# Mutating a nanobody against an acyl carrier protein

The binder covers a largely helical surface on an acyl carrier protein from Actinomycetes. This surface combines an exposed hydrophobic patch with acidic residues and a cluster of arginines.

Target sequence: MERFGIDELITLLRECAGEDESAALSGGDILDAEFEELGYDSLALFNTVNRIERDYRVRLPDHVVDEARTPRALIRAVSERLAEPA

Starting nanobody: QVQLVESGGGSVQAGGSLRLSCVASGDDFSDYALGWFRQAPGKEREGVAALKYDSSSPYYADSVKGRFTVSLDNAKNTVYLQMNSLKPEDTALYYCAAENYAEPPTGSGLEDYYWGQGTQVTVSA

Here is the predicted structure of the unmutated complex.
């Protein structure tokens, strides 16, 4: 069973959203900062969610992009899907 | 094999409009996300707009929201980017991109995307 945590999310955000935003990811505890405050728009999140679904072979709700506003919320949503039996 | 062919780029004055097209071929695209990226000189490639083939919900970068519209014509396997109120900052090489989100990953990040050759958009002040 694969795990999805903050290190994995940071890696995908850097790959999917570009380097301009990556300095905010290095600035300390970001788990509860909103993605918008970190400089990530809904397109960056859409691309990141698509990569998560593909990399981890899970399906997330279509509205997760609009509702998982923080890294903690997104990590929780992904982790709940990974813990479910097929 | 998947091929993406962009068209519609060109030169326009600020405030003008352009419509980009991207024709996708070589696969069944129903499990794909399709969209547009751009790269200005000296900058990293950045996302512009995207949608899933089977969804009506497009997504946009904040810098283009309200000015650009992405859409898909399923009958032609063609994704469009309507660009209105163009600014000099929109000057870039625009790439059509596709990702099959139902296939097992072979790499990470943007390495698993299919890319077109790009079409140049130049916006004069």
């Amino acid at each position: 069973m694969e795990r999805f945590g903050i290190d994995e999310l940071i890696t995908l955000l850097r790959e999917c959203a570009g380097e301009d935003e990556s300095a905010a990811l290095s600035g300390g505890d970001i788990l509860d900062a909103e993605f918008e405050e970190l400089g990530y728009d809904s397109l960056a999140l859409f691309n990141t969610v698509n990569r998560i679904e593909r990399d981890y072979r899970v399906r997330l709700p279509d509205h997760v992009v609009d509702e998982a506003r923080t890294p903690r919320a997104l990590i929780r949503a992904v982790s709940e899907r990974l813990a479910e039996p097929a | 094999q998947v091929q993406l062919v962009e068209s519609g780029g060109g030169s326009v004055q600020a405030g003008g409009s352009l419509r980009l097209s991207c024709v996708a071929s070589g696969d069944d695209f129903s499990d794909y996300a399709l969209g547009w990226f751009r790269q200005a000189p000296g900058k990293e490639r950045e996302g512009v707009a995207a949608l899933k083939y089977d969804s009506s919900s497009p997504y946009y970068a904040d810098s283009v929201k309200g000015r650009f519209t992405v859409s898909l014509d399923n009958a032609k396997n063609t994704v469009y980017l309507q660009m209105n109120s163009l600014k000099p900052e929109d000057t870039a090489l625009y790439y059509c991109a596709a990702e099959n989100y139902a296939e097992p990953p072979t790499g990470s990040g943007l390495e698993d995307y299919y890319w077109g050759q790009g079409t140049q958009v130049t916006v004069s002040a």

Residues are numbered sequentially along each chain, without an antibody numbering scheme. All structures are computed, and every effect on binding is a judgment from the modelled interface rather than a measurement.

At the start, binder A33, A50, K52 and Y59 gather around target F46, while CDR3 lies against target R54 and its neighbours. Each mutant is made from, and compared with, the working design: the best one so far.

## S55G

Binder S55, in CDR2, has no steady contact with the target. With S55G, the prediction is that the working design remains the better binder, so serine stays.

The mutant has no reliable pose, and contacts cannot explain the loss. Glycine may make the loop too flexible.

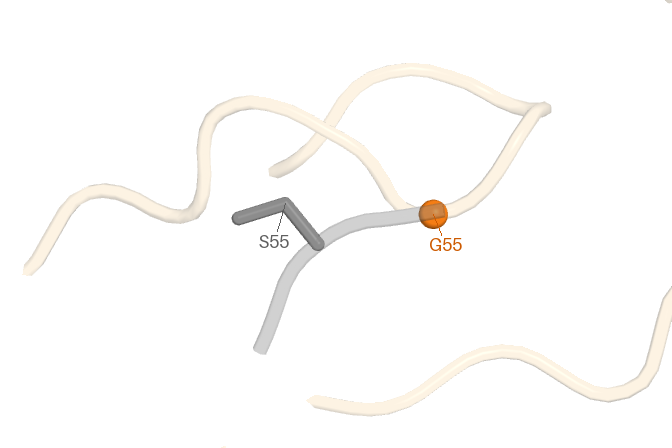
Binder S55G, with no target residue close enough to draw; close-ups show old side chains in gray, new ones in orange and target residues in blue. Dashes in these pictures mark polar contacts in a single prediction; the text goes by what most predictions agree on, which may be fewer bonds.

## P104G + P105R

In CDR3, P104 grazes target R54 and R57, and P105 rests on target R54 and D55. Judged against the working design, the pair confers diminished predicted binding and is dropped.

Again the model finds no trustworthy placement. Removing both prolines could loosen the loop, and the added arginine may be repelled by those on the target.

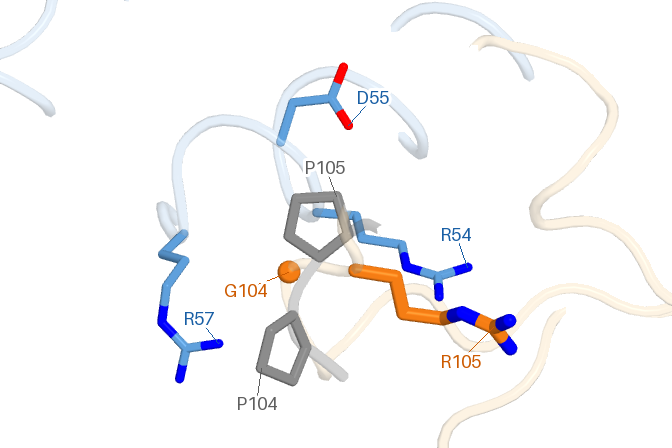
Binder P104G + P105R, laid onto the earlier pose, with target R54, D55 and R57.

## Y101N + L110I

CDR3 residue Y101 lies against target R59, while L110 has no lasting target contact. Placed in the working design, these mutations leave computed binding about where it was, and neither is kept.

N101 touches and hydrogen-bonds to target N50, and I110 still makes no steady contact. One interaction may simply replace another.

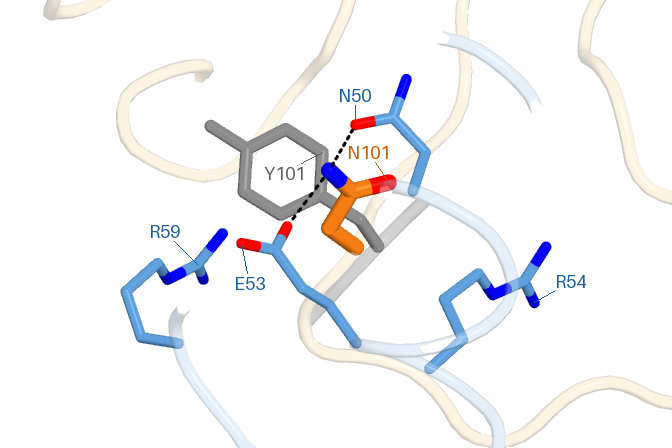
Binder Y101N with target N50, E53, R54 and R59.

## S57R

Binder S57, in CDR2, makes no consistent contact with the target. In the S57R mutant, the modelled hold is stronger, and this becomes the working design.

The arginine reaches target D66 and forms a salt bridge, while binder D31 gains another with target R59. The long, positive side chain probably helps by reaching an acid that serine cannot.

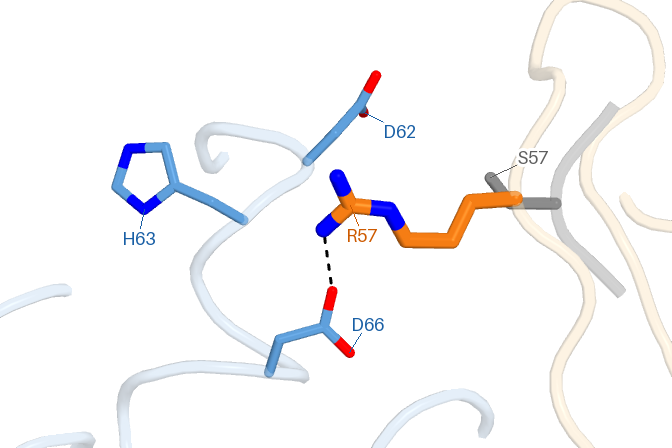
Binder S57R with target D62, H63 and D66.

## D112I

D112, in CDR3, sits against target R54 and shares a hydrogen bond with it that involves the backbone. If D112I goes ahead, the mutant is expected to bind less well than the working design, so aspartate stays.

Isoleucine only brushes target R51 and R54, and binder D31 and Y101 both lose target R59. A hydrophobic side chain seems a poor partner for these arginines.

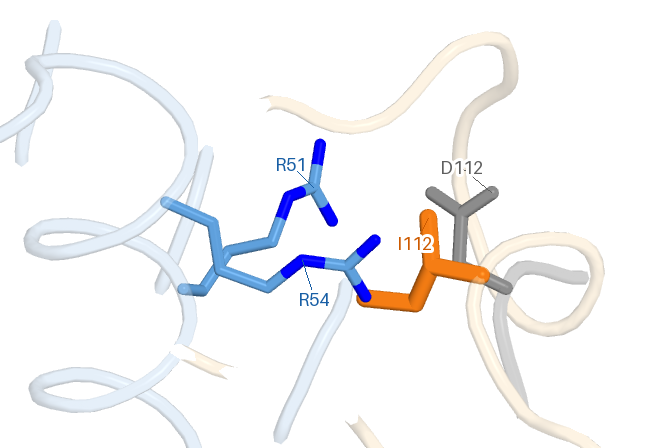
Binder D112I with target R51 and R54.

## E99L

CDR3 residue E99 forms a salt bridge with target R54. Relative to the working design, E99L brings essentially no change in predicted binding and is not adopted.

Leucine packs against target N50 and R54, and binder D112 takes up a salt bridge with that arginine. The glutamate's charge appears replaceable.

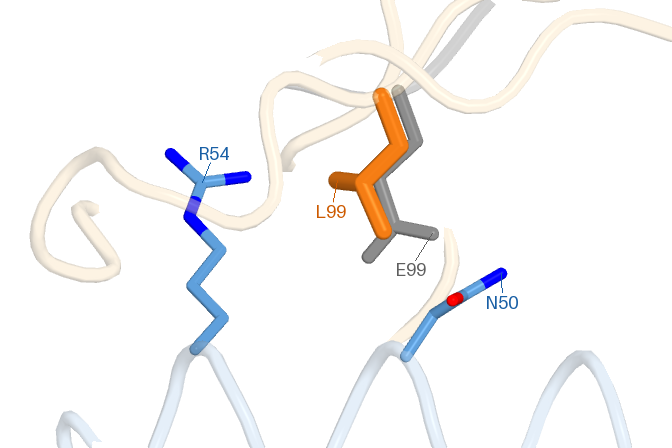
Binder E99L with target N50 and R54.

## K52R

In CDR2, K52 lies on target F46 and pairs with target E53. K52R shifts computed binding favorably and joins the working design.

Arginine keeps both interactions and adds a hydrogen bond to target N50. Its broad guanidinium group can serve several partners, which plausibly outweighs both its closeness to positive target R59 and the loss of binder D31's bridge to that residue.

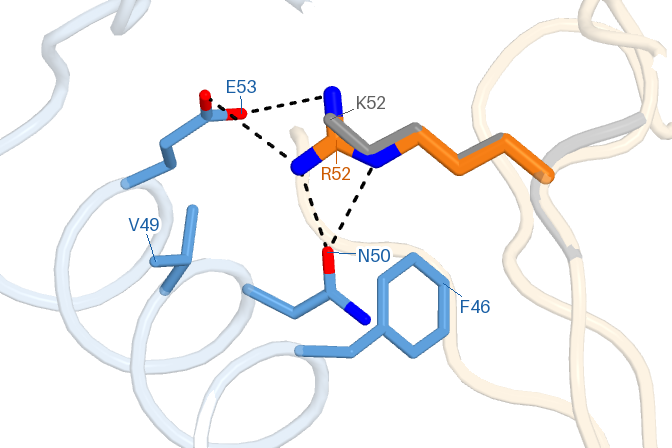
Binder K52R with target F46, V49, N50 and E53.

## D54S + E99F

Binder D54, in CDR2, now forms a salt bridge with target R59, and E99 still has its bridge to target R54. In the double mutant, the predicted hold is far stronger, and both mutations are carried forward.

S54 has no steady contact, whereas F99 spreads across target N50, R51 and R54. Binder Y101 gains a backbone-to-backbone hydrogen bond with target R54, while binder E103 loses its bond there. An aromatic ring may cover these long side chains better than leucine does, but neither mutation is tested alone, so the credit is shared.

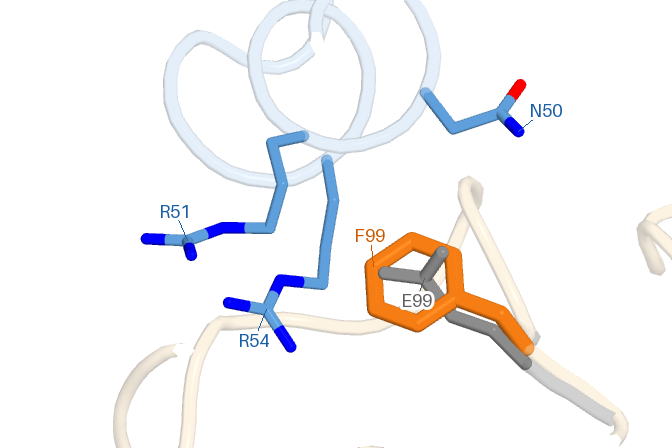
Binder E99F with target N50, R51 and R54.

## Y101G

Y101 now rests on target N50 besides bonding to the backbone of target R54. With Y101G, the working design is expected to remain the better binder, and tyrosine is retained.

Glycine scarcely reaches target R54. Binder R52 gives up its bond to target N50 and engages target L60 and D62 instead. Since asparagine is tolerated in an earlier double mutant, the need may be for a side chain that supports this region, not necessarily a ring.

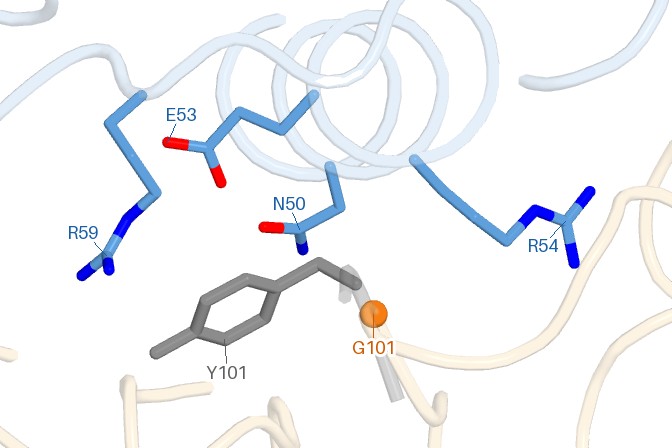
Binder Y101G with target N50, E53, R54 and R59.

## R52Y + D112W

Binder R52 contacts target F46, N50 and E53, while D112 lies against target R54 in a salt bridge. Compared with the working design, this pair confers greatly diminished predicted binding and is discarded.

The pose shifts and both salt bridges disappear. Y52 keeps target F46 and N50 and touches target D62, while W112 meets target F46 and N47. Binder F99 loses target R51 and R54, and Y101 loses target N50. Lost charge pairing and added bulk could both contribute, and the two mutations cannot be separated.

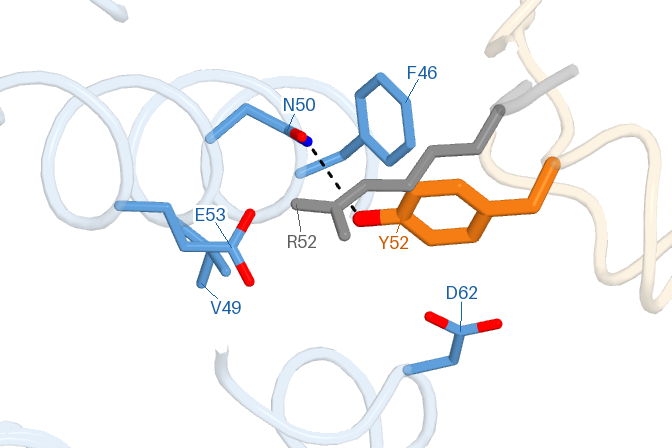
Binder R52Y with target F46, V49, N50, E53 and D62.

## F99Y

Binder F99 covers target N50, R51 and R54. F99Y leaves modelled binding roughly where it was, so phenylalanine remains.

Tyrosine covers the same residues, suggesting that the ring matters more than the hydroxyl. Binder N100, E103 and P104 gain backbone hydrogen bonds to target R54, with no evident benefit.

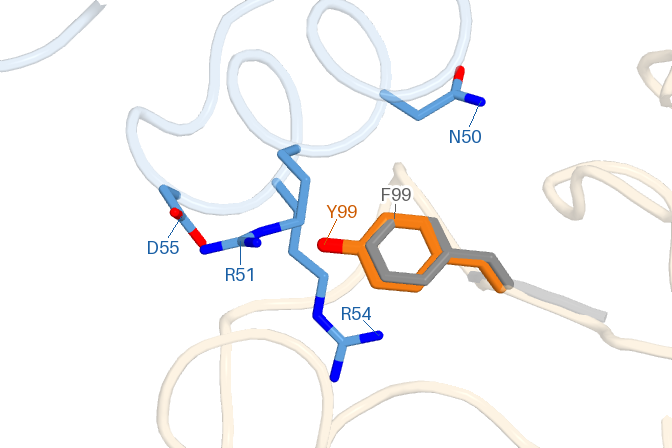
Binder F99Y with target N50, R51, R54 and D55.

## P104K + D112H

P104 lightly touches target R54 and R57, and D112 holds its salt bridge to target R54. In this mutant the computed hold is about the same, and the working design stands.

K104 packs against target R54, H112 hydrogen-bonds to target R51 and R54, and binder P105 loses target D55. Polar bonding at binder position 112 may substitute for a negative charge, although the lysine could be compensating.

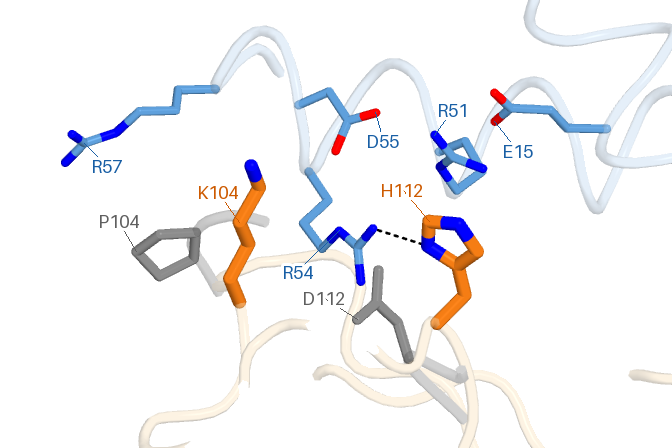
Binder P104K + D112H with target E15, R51, R54, D55 and R57.

## A33F

A33, in CDR1, sits against target F46. If A33F goes ahead, the working design is predicted to be by far the better binder, so alanine stays.

The ring touches target N50 as well as F46, so the contacts alone do not explain the loss. It probably crowds a space that fits a methyl group.

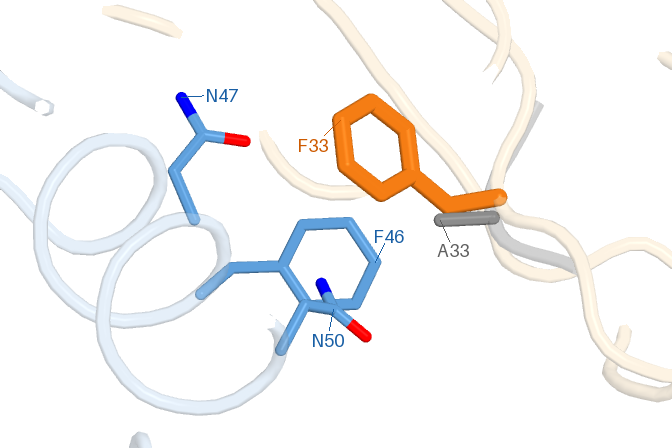
Binder A33F with target F46, N47 and N50.

## A102W

A102, in CDR3, makes only glancing contact with target R59. Judged against the working design, A102W lowers predicted binding and is not kept.

Tryptophan lies along target R57, V58 and R59, and binder D31 regains its bridge to target R59. These added contacts leave the decline unexplained, though the bulk may strain the binder's loop.

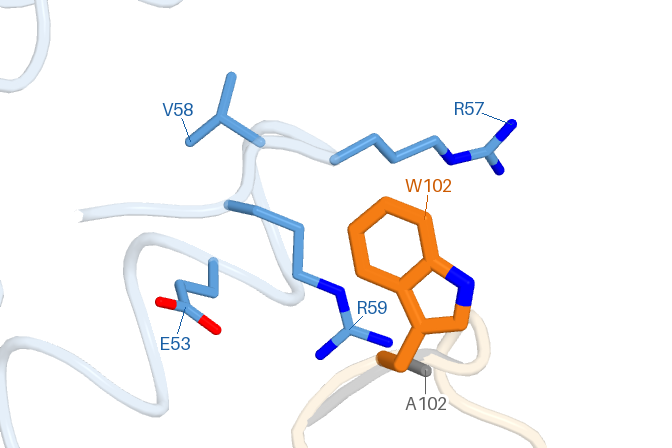
Binder A102W with target E53, R57, V58 and R59.

## G107N

CDR3 residue G107 just skims target R54. Placed in the working design, G107N leaves computed binding about level and is set aside.

A backbone hydrogen bond to target R54 appears, but seems to add little at an arginine that is already well engaged.

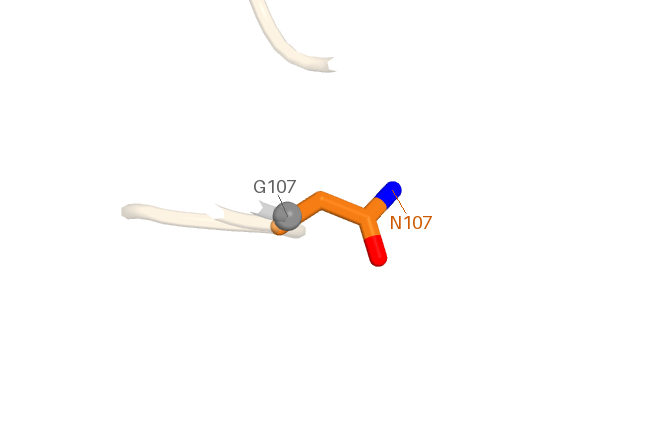
Binder G107N, with no target residue close enough to draw.

## S108E

S108, also in CDR3, brushes target E15 and R51. In the S108E mutant, the predicted hold is essentially unchanged, and serine stays.

Glutamate finds no steady partner and may face solvent. Binder P105 and D112 lose their packing against target D55 and R54, respectively, at no apparent cost.

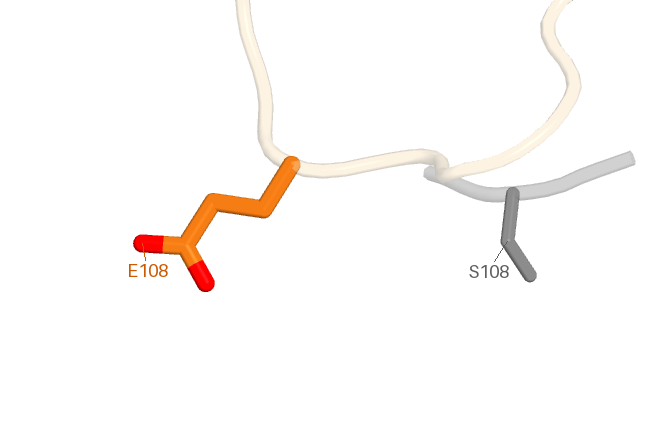
Binder S108E, with the old binder laid onto the new pose and no target residue close enough to draw.

## G107T

Binder G107 still has only its faint contact with target R54. With G107T, the working design is expected to be roughly matched, so glycine is kept.

As with asparagine, a backbone hydrogen bond to target R54 forms. The position seems indifferent to modest polar side chains.

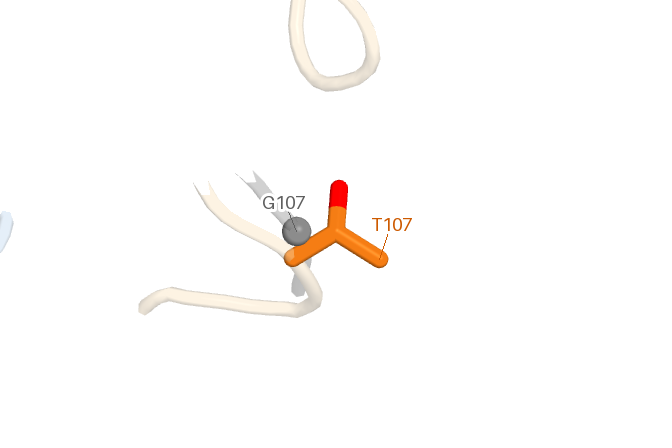
Binder G107T, with no target residue close enough to draw.

## The final design

The best design carries K52R + D54S + S57R + E99F. It has a confidently modelled interface and is predicted to bind far better than the starting nanobody.

Final sequence: QVQLVESGGGSVQAGGSLRLSCVASGDDFSDYALGWFRQAPGKEREGVAALRYSSSRPYYADSVKGRFTVSLDNAKNTVYLQMNSLKPEDTALYYCAAFNYAEPPTGSGLEDYYWGQGTQVTVSA

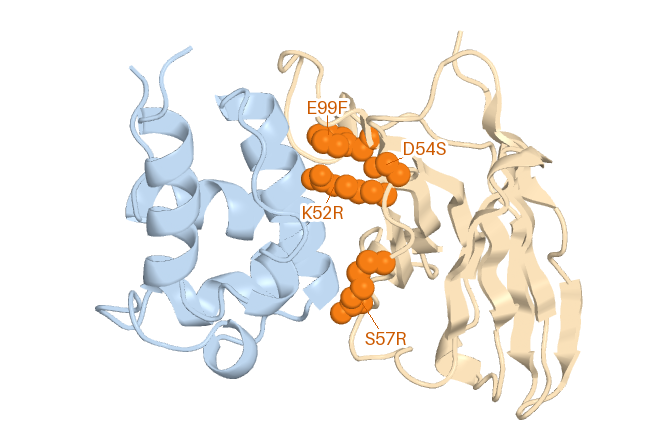
The final complex, with the target in pale blue, the binder in pale orange and the mutated side chains as orange spheres.

## What this target wants from a binder

The predictions favor a close fit around target F46, supplied by binder A33, A50, R52 and Y59, with position 33 kept small. Binder Y59 also covers target S42, L43 and V65, and framework D62 meets target D41, though neither is mutated here. Arginine is favored at binder 52, for target N50 and E53, and at binder 57, for target D66.

Over target N50, R51 and R54, the models favor phenylalanine or tyrosine at binder 99, seen only alongside serine at binder 54. They also favor a side chain at binder 101 that reaches target N50, and a polar partner for target R54 at binder 112. Binder positions 107 and 108 tolerate the substitutions tried.

The predictions argue against large rings at binder 33 or 102, glycine at 55 or 101, isoleucine at 112, and the pairs P104G + P105R and R52Y + D112W. Extra contacts alone do not assure better predicted binding.